Scientist: The starting design is an antibody Fv against a bacterial peptide-methionine (R)-S-oxide reductase, numbered sequentially along each chain rather than by an antibody scheme.

The target is: MAFTGKYYEHKEKGTYICVACKADLFTSDTKFDSGTGWPSYYQPVSKTAVKSIADKSHGMSRVEVVCGKCDGHLGHVFDDGPLPTGLRYCINSASLDFKKK

The starting design is: VH: QVQLQQSGPRLVRPSQTLSLTCAISGDLDPNALAFESWIRQSPSRGLEWLGRTLYINVQFNDYAVSVKSRITVNPDTSRNQFTLQLNSVTPEDTALYYCARFENNVEGLSLNAFEYWGQGTLVTVSS VL: QSALTQPASVSGSPGQSITISCTGTSSDFGKYGYVNWYQQHPDKAPKVLLYEVSKRASGVSSRFSGSKSGNTASLTISGLQAEDQADYHCSSYPSPSRYVFGGGTKLTVL

Modelled complex:
Amino acid sequence: MAFTGKYYEHKEKGTYICVACKADLFTSDTKFDSGTGWPSYYQPVSKTAVKSIADKSHGMSRVEVVCGKCDGHLGHVFDDGPLPTGLRYCINSASLDFKKK
Amino acid sequence: QVQLQQSGPRLVRPSQTLSLTCAISGDLDPNALAFESWIRQSPSRGLEWLGRTLYINVQFNDYAVSVKSRITVNPDTSRNQFTLQLNSVTPEDTALYYCARFENNVEGLSLNAFEYWGQGTLVTVSS
Amino acid sequence: QSALTQPASVSGSPGQSITISCTGTSSDFGKYGYVNWYQQHPDKAPKVLLYEVSKRASGVSSRFSGSKSGNTASLTISGLQAEDQADYHCSSYPSPSRYVFGGGTKLTVL
């Protein structure tokens, strides 16, 4: 549910990790307020930290994002995000844990 | 290190499509976010960024406003290549074309400080 | 026309320090105000020298330094050497669809 997730307004420095397999997914440095009610990130910690699953019938407005290690569902990525990537990873708080640093 | 090698025609007729290929070789970091771009250079306009692709299992592109309606940049990950297609060219598209690559494997905001460049391809558009 | 303004040429003698400016508006540098610098020898591709205003790329001599004050970025080359004779370009990526280069500066070593 939008605006209800544990990490939507969370601003602590650290790393957001997969709740299931504990793999590193996003750093706090890439988190931004998108106004959508979901925690949002402009890039993962690495190219292989996540996988993108395109909707092959239509454009790039909706692409599923899964954990690169365990394939657990994380959320979606959109191309309306900020630089440097232009991407907005819209992620379910329920899919994340947080590792403070 | 990473090396970029360009190929493609040097003469293109007006209204046709300019197509160039950039082959990538060397010690690629599989975890790096790679921004693969085309940049051209002419005496009248200097260096001009045309656009780039970012491939994370799916292609994410950003194109310069001036060419957005005519340009396509595509990755070909099976051949470690990426391509430029620029449609409906005119003599004003005559330039030295470079491919370039930036690998972002750290936090941040380096904002496409291109570390790797191809050798350049002088493309003449004339009838 | 270039969004980032550089002097067309600068010159210096071996051993001297020179500075090349790159001036725009705040929107030309974007939210983070970052700028990159490239060196380009004749008939060669550009080579990145600096990124994020002042960070040196791998293998770049500490004779090259960068700074920015307001809307003017500066590349400084100390201990000028003959091989520094080249064109120098600044760049920024202030917003989607808008990666800009300065007009370039030809450095002549006398």
């Amino acid at each position: 549910m939008a605006f209800t997730g544990k990490y939507y307004e969370h601003k602590e420095k650290g790393t957001y990790i997969c709740v299931a397999c504990k793999a590193d997914l996003f750093t706090s440095d890439t988190k931004f307020d998108s106004g959508t009610g979901w925690p949002s990130y402009y890039q993962p910690v690495s190219k292989t930290a996540v996988k993108s699953i395109a909707d092959k019938s239509h454009g790039m407005s909706r692409v599923e994002v899964v954990c690169g290690k365990c394939d657990g569902h994380l959320g979606h990525v959109f191309d309306d995000g900020p630089l440097p990537t232009g991407l907005r990873y819209c992620i379910n708080s329920a899919s994340l844990d947080f590792k403070k640093k | 290190q990473v090396q970029l090698q360009q190929s493609g025609p040097r003469l293109v007729r007006p209204s046709q499509t300019l197509s160039l290929t950039c082959a990538i070789s060397g010690d690629l970091d599989p975890n790096a976010l790679a921004f693969e771009s085309w940049i051209r250079q002419s005496p009248s306009r200097g260096l001009e960024w045309l656009g780039r692709t970012l491939y994370i299992n799916v292609q994410f592109n950003d194109y310069a406003v001036s060419v957005k309606s005519r340009i396509t940049v595509n990755p070909d990950t099976s051949r470690n290549q990426f391509t430029l297609q620029l449609n409906s060219v005119t003599p004003e598209d005559t330039a030295l074309y470079y491919c370039a690559r930036f690998e972002n494997n750290v936090e941040g905001l380096s904002l496409n400080a291109f570390e790797y460049w191809g050798q350049g391809t002088l493309v003449t558009v004339s009838s | 026309q270039s969004a980032l303004t550089q002097p067309a040429s600068v010159s210096g003698s071996p051993g001297q320090s020179i500075t090349i400016s790159c001036t725009g508006t705040s929107s030309d540098f974007g939210k983070y105000g970052y700028v990159n610098w490239y060196q380009q020898h004749p008939d060669k591709a550009p080579k990145v020298l600096l990124y994020e205003v002042s960070k040196r790329a791998s293998g770049v001599s500490s004779r090259f330094s960068g700074s920015k004050s307001g809307n003017t970025a500066s590349l400084t080359i100390s201990g000028l050497q003959a091989e520094d004779q080249a064109d120098y370009h600044c760049s920024s990526y202030p917003s989607p669809s808008r990666y800009v280069f300065g007009g370039g500066t030809k450095l002549t070593v006398l």

How does it sit?

Colleague: The structures and binding verdicts are all predictions, with no experiment behind them. In CDR-H1, heavy-chain N31 hydrogen bonds to target K47 and T48, while heavy-chain L33 rests against target Q43 and K47. CDR-H2 reaches target S52, V63, V77 and L87. Along a target loop, L83 meets light-chain Y93, P84 meets heavy-chain L109 and L111, and T85 meets heavy-chain F35, R52 and L54.

Scientist: What happens with heavy-chain N to S at position 31 and light-chain S to N at position 95?

Colleague: The mutant scores about level with the start, which remains the incumbent. The shorter serine keeps the backbone hydrogen bond to target K47 but loses the bond to T48. In CDR-L3, light-chain position 95 only grazes target L83 with either residue.

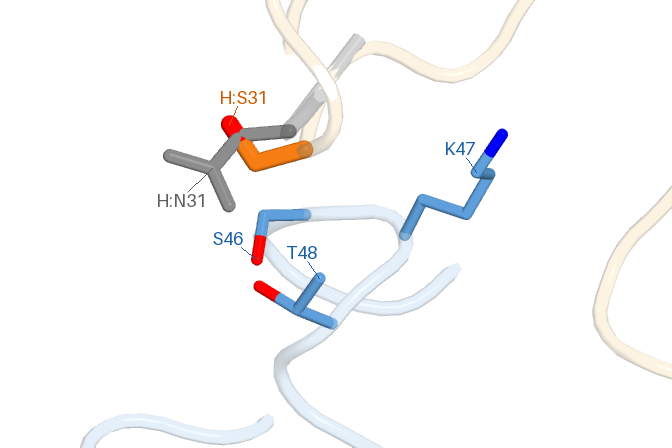
Heavy-chain N to S at position 31, with the old side chain gray, the new one orange, and target S46, K47 and T48 blue. Each close-up shows one of several predicted models, with close polar atoms joined by dashes; the text follows the consensus of the predictions, so the two can differ.

Scientist: And heavy-chain N to S at position 31 alone?

Colleague: It too scores about the same and is not kept. The bond to target T48 goes again, and heavy-chain F35 picks up target P84. The link to target K47 uses only backbone atoms, which may explain the tolerance.

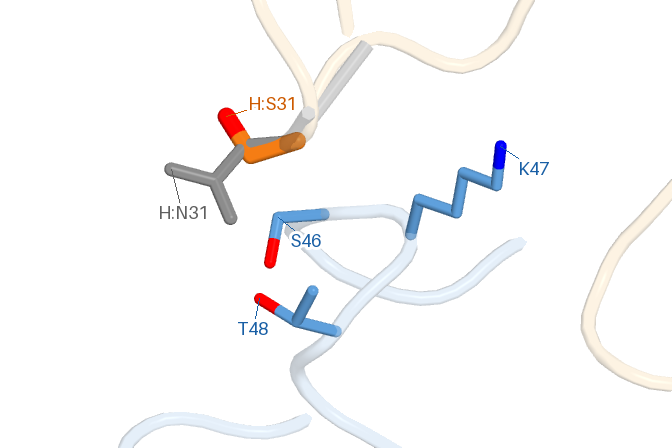
Heavy-chain N to S at position 31, beside target S46, K47 and T48.

Scientist: Suppose that edit comes with heavy-chain E to R at position 107?

Colleague: Predicted binding is essentially unchanged, so the incumbent stays. The serine behaves as before. In CDR-H3, the glutamate lies near negative target D29, while the arginine lies near positive target K101, perhaps trading one repulsion for another.

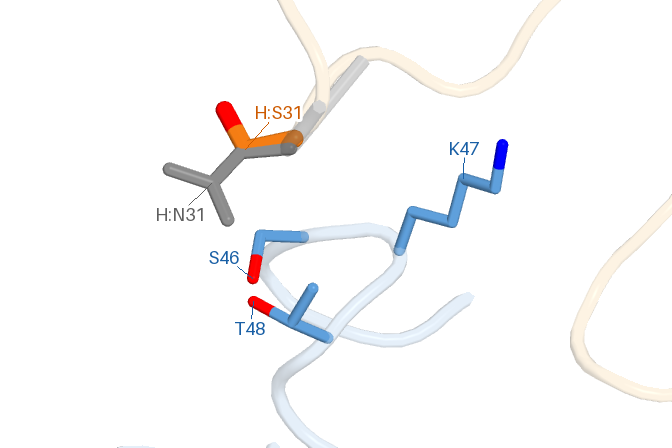
Target S46, K47 and T48 around heavy-chain N to S at position 31.

Scientist: What about heavy-chain F to L at position 102?

Colleague: This mutant roughly ties with the incumbent and is set aside. Neither residue makes a consistent target contact from this CDR-H3 position, so the ring seems to contribute little in this pose.

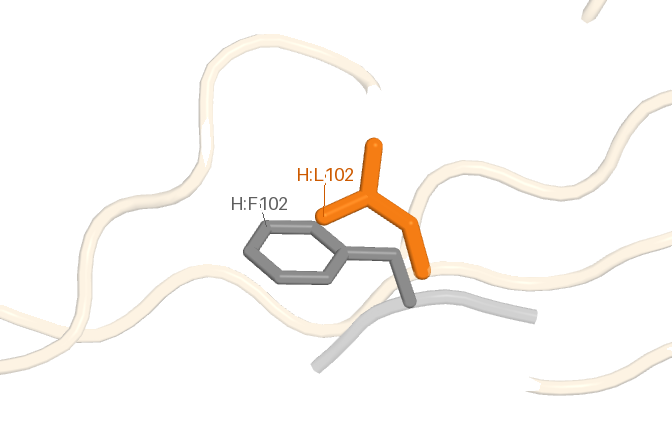
Heavy-chain F to L at position 102, with no target residue near enough to draw.

Scientist: And light-chain Y to N at position 93?

Colleague: It scores about the same, leaving the incumbent in place. The CDR-L3 tyrosine lies against target L83, which the small, polar asparagine hardly reaches. New hydrogen bonds elsewhere, from heavy-chain P30 to target K47 and heavy-chain R52 to target P84, may offset that loss.

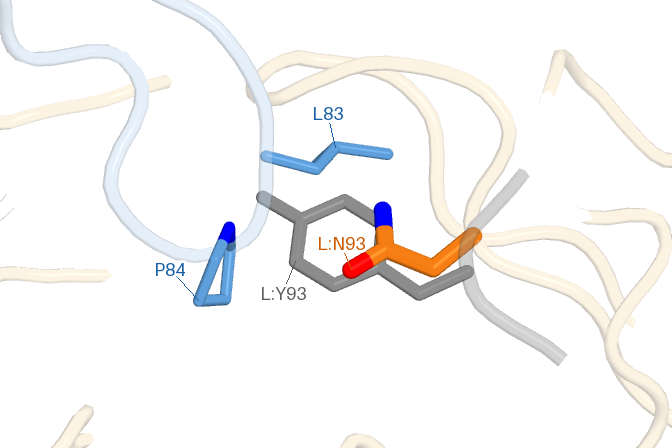
Light-chain Y to N at position 93, beside target L83 and P84.

Scientist: How does heavy-chain F to V at position 35 fare?

Colleague: It is a poorer predicted binder and is dropped. The CDR-H1 phenylalanine presses against target T85, and valine is plausibly too short to fill that space. The mutant cannot be placed reliably, so its contacts are unknown.

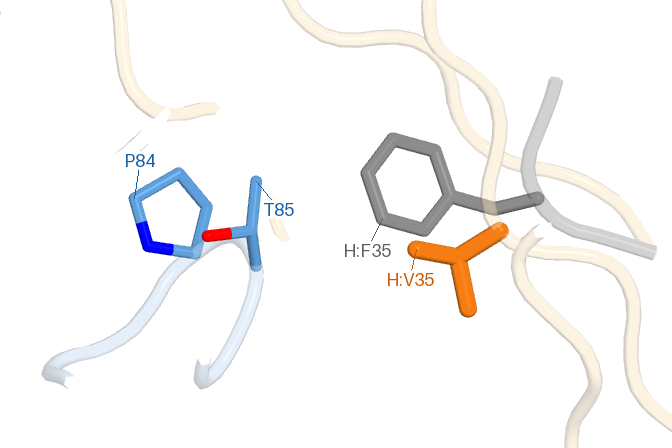
Heavy-chain F to V at position 35, with target P84 and T85.

Scientist: What about heavy-chain N to L at position 104 with V to I at position 106?

Colleague: The pair scores above the incumbent and is carried forward. Both old CDR-H3 residues merely brush target Q43. Now the leucine sits against target P84, while the isoleucine meets target V45 and hydrogen bonds through its backbone to target T27. Added hydrocarbon probably suits the nonpolar proline and valine, though neither edit can be credited alone. CDR-H2 contacts shift too, with heavy-chain I56 giving up its bond to target S52 and meeting P44.

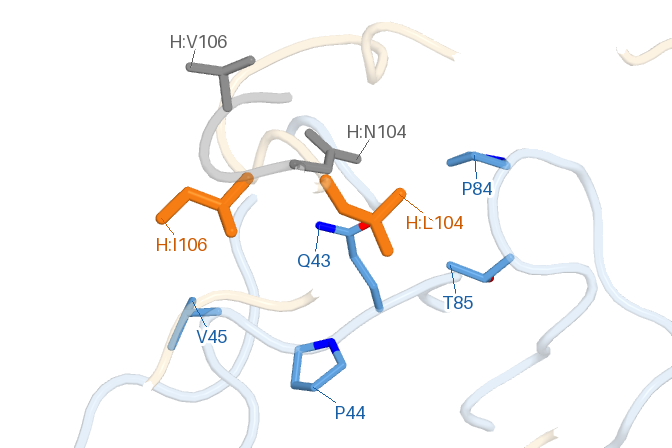
Heavy-chain N to L at position 104 and V to I at position 106, with the old binder laid onto the new pose near target Q43, V45 and P84.

Scientist: And light-chain Y to L at position 93?

Colleague: That is a better predicted binder, and it becomes the incumbent. Both residues contact target L83, but now light-chain Y32 joins in, and light-chain P96 reaches target T85 and G86. A compact, nonpolar side chain may let the light chain settle against this loop, apparently outweighing the loss of heavy-chain hydrogen bonds to target T85 and S52.

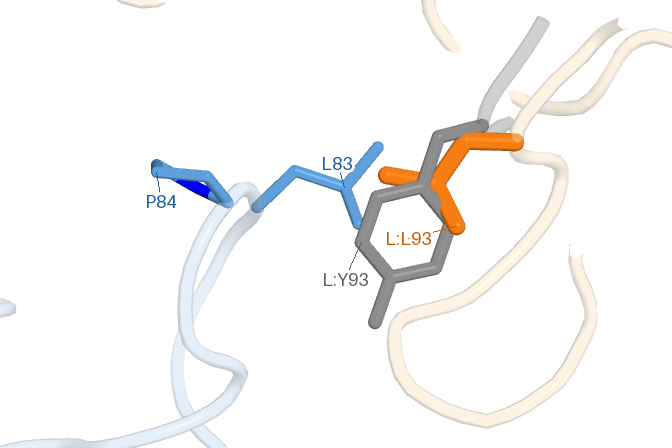
Light-chain Y to L at position 93, beside target L83 and P84.

Scientist: What comes of heavy-chain N to S at position 31 with N to G at position 57?

Colleague: The mutant scores below the incumbent and is discarded. The serine keeps its backbone bond to target K47 and adds contact with S46. In CDR-H2, heavy-chain N57 bonds backbone to backbone with target K47 and leans on K51, whereas glycine only skims target S52. Glycine's flexibility may loosen the loop, but that edit is not isolated.

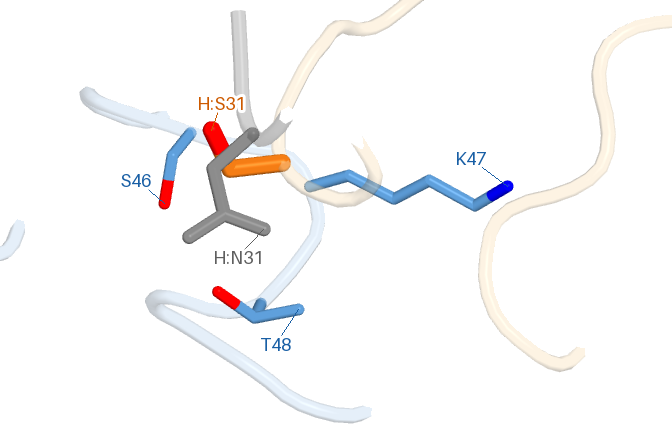
Heavy-chain N to S at position 31, near target S46, K47 and T48.

Scientist: How about heavy-chain I to M at position 56 with light-chain Y to T at position 32?

Colleague: They make a poorer predicted binder, so neither stays. Methionine retains isoleucine's contacts with target P44 and K47, but the threonine in CDR-L1 loses target L83. Heavy-chain P30 and N57 also lose their backbone bonds to target K47, which may be the greater cost. Either edit could be responsible.

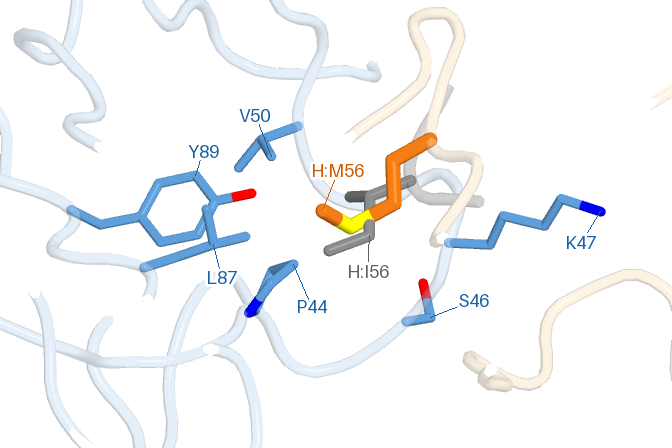
Heavy-chain I to M at position 56, among target P44, K47, V50, L87 and Y89.

Scientist: And heavy-chain L to D at position 33 with F to D at position 35?

Colleague: This scores far below the incumbent and is rejected. The leucine lies along target Q43, P44, S46 and K47, and the phenylalanine covers target P84 and T85. No dependable pose emerges for the aspartates. Removing hydrophobic bulk and forcing charges out of water is a likely penalty, even with a target lysine nearby.

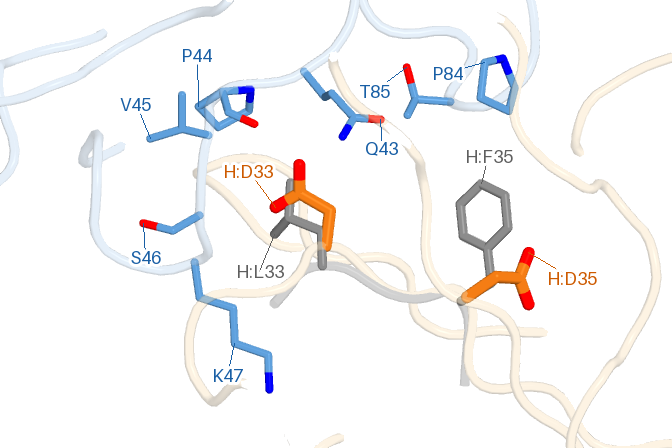
Heavy-chain L to D at position 33 and F to D at position 35, laid onto the earlier design's pose near target Q43, K47, P84 and T85.

Scientist: What does light-chain Y to D at position 32 do?

Colleague: It scores about even with the incumbent, which stays. Aspartate loses the tyrosine's contact with target L83, while heavy-chain N57 gains a hydrogen bond to the backbone of target V50 and light-chain L93 reaches target P84. The tyrosine's contribution therefore looks replaceable.

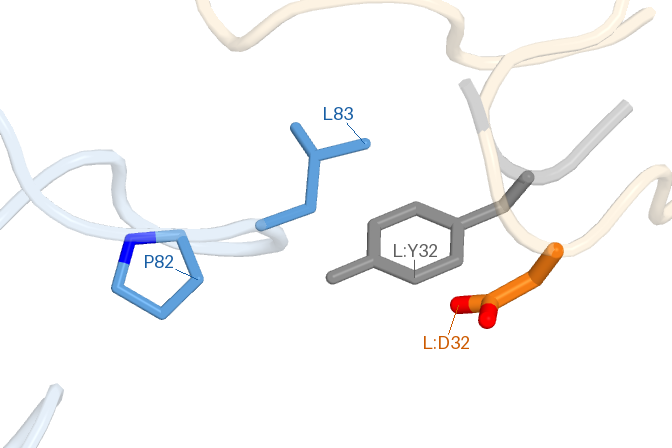
Light-chain Y to D at position 32, beside target P82 and L83.

Scientist: And heavy-chain F to V at position 60 with light-chain Y to E at position 32?

Colleague: The result is a far poorer predicted binder and is not kept. Valine in CDR-H2 still touches target L87, but glutamate loses target L83. Heavy-chain P30 and N57 lose their bonds to target K47, and heavy-chain E107 comes near the like charge of target D29. Since aspartate is tolerated at light-chain position 32, I suspect the missing phenylalanine ring, though the pair cannot prove it.

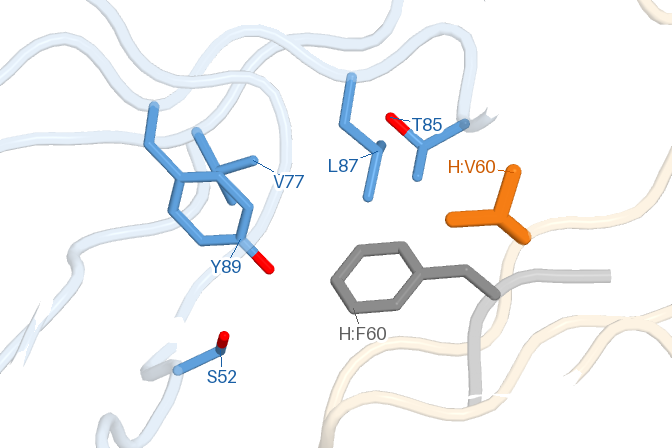
Heavy-chain F to V at position 60, among target S52, V77, T85, L87 and Y89.

Scientist: What about heavy-chain N to G at position 57 with I to V at position 106?

Colleague: It scores below the incumbent, so both are dropped. Glycine again gives up target K47 and K51, and the shorter valine contacts target Q43 instead of V45. Both mutants carrying this glycine fall behind, which suggests asparagine is preferable, although the valine may contribute here.

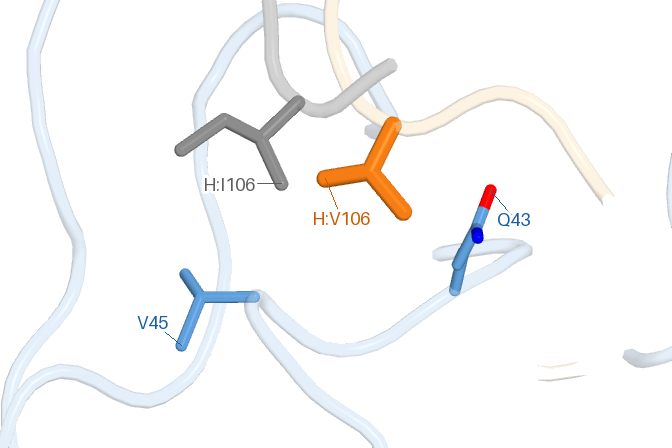
Heavy-chain I to V at position 106, with target Q43 and V45.

Scientist: And heavy-chain L to P at position 28 with N to S at position 31?

Colleague: This mutant is a better predicted binder and takes over as the incumbent. Heavy-chain position 28 has no stable target contact either way, and position 31 keeps its backbone bond to target K47. Heavy-chain F102 gains target P84, but the edited residues' contacts do not explain the improvement. Proline might stiffen CDR-H1, though neither edit is tested alone in this background.

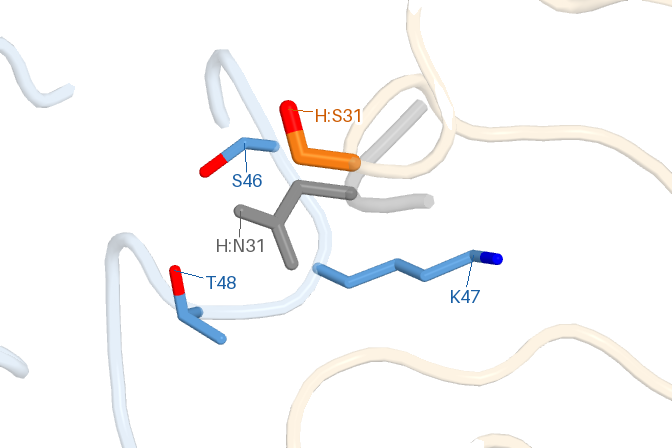
Heavy-chain N to S at position 31, alongside target S46, K47 and T48.

Scientist: How about heavy-chain I to P at position 56 with light-chain L to F at position 93?

Colleague: It scores far below the incumbent and is discarded. The isoleucine contacts target P44 and the leucine target L83, while the mutant has no trustworthy placement. Proline could distort CDR-H2, or phenylalanine could crowd the target loop, but the effects cannot be separated.

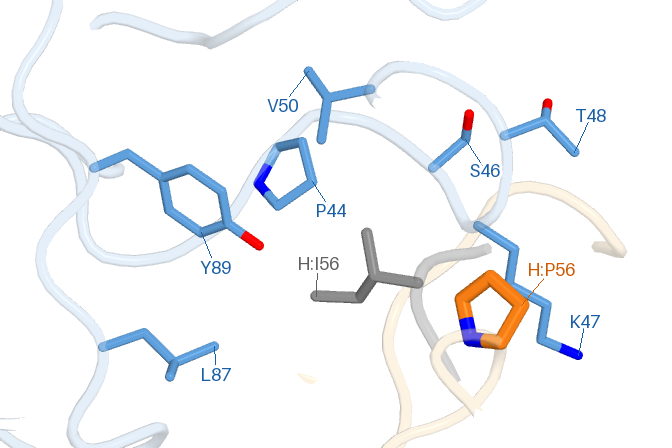
Heavy-chain I to P at position 56, laid onto the earlier design's pose near target P44, K47, V50 and L87.

Scientist: Which design comes out best overall?

Colleague: The one carrying heavy-chain P28, S31, L104 and I106 with light-chain L93. It is a far better predicted binder than the start, with a confidently modelled interface.

Its sequence is: VH: QVQLQQSGPRLVRPSQTLSLTCAISGDPDPSALAFESWIRQSPSRGLEWLGRTLYINVQFNDYAVSVKSRITVNPDTSRNQFTLQLNSVTPEDTALYYCARFELNIEGLSLNAFEYWGQGTLVTVSS VL: QSALTQPASVSGSPGQSITISCTGTSSDFGKYGYVNWYQQHPDKAPKVLLYEVSKRASGVSSRFSGSKSGNTASLTISGLQAEDQADYHCSSLPSPSRYVFGGGTKLTVL

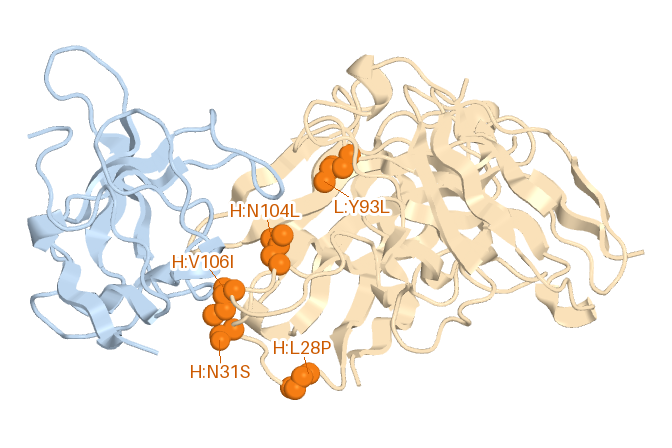
The whole final complex, with the target pale blue, the binder pale orange, and side chains that differ from the start as orange spheres.

Scientist: So what does this target want from a binder?

Colleague: The predictions favor nonpolar cover over two target stretches. On the loop from L83 to L87, that means aromatic rings at heavy-chain positions 35 and 60, and leucines at heavy-chain 104 and light-chain 93. On target Q43 to K47, it means leucine at heavy-chain 33 and isoleucines at 56 and 106, with backbone hydrogen bonds from heavy-chain 30, 31 and 57 to target K47. Proline at heavy-chain 28 is favored together with serine at 31. Single edits support heavy-chain F35 and light-chain L93, while the other preferences rest on paired edits and contacts.

The predictions argue against shrinking heavy-chain F35 and, less certainly, against shrinking heavy-chain F60 or placing aspartates at heavy-chain 33 and 35, proline at 56 or glycine at 57.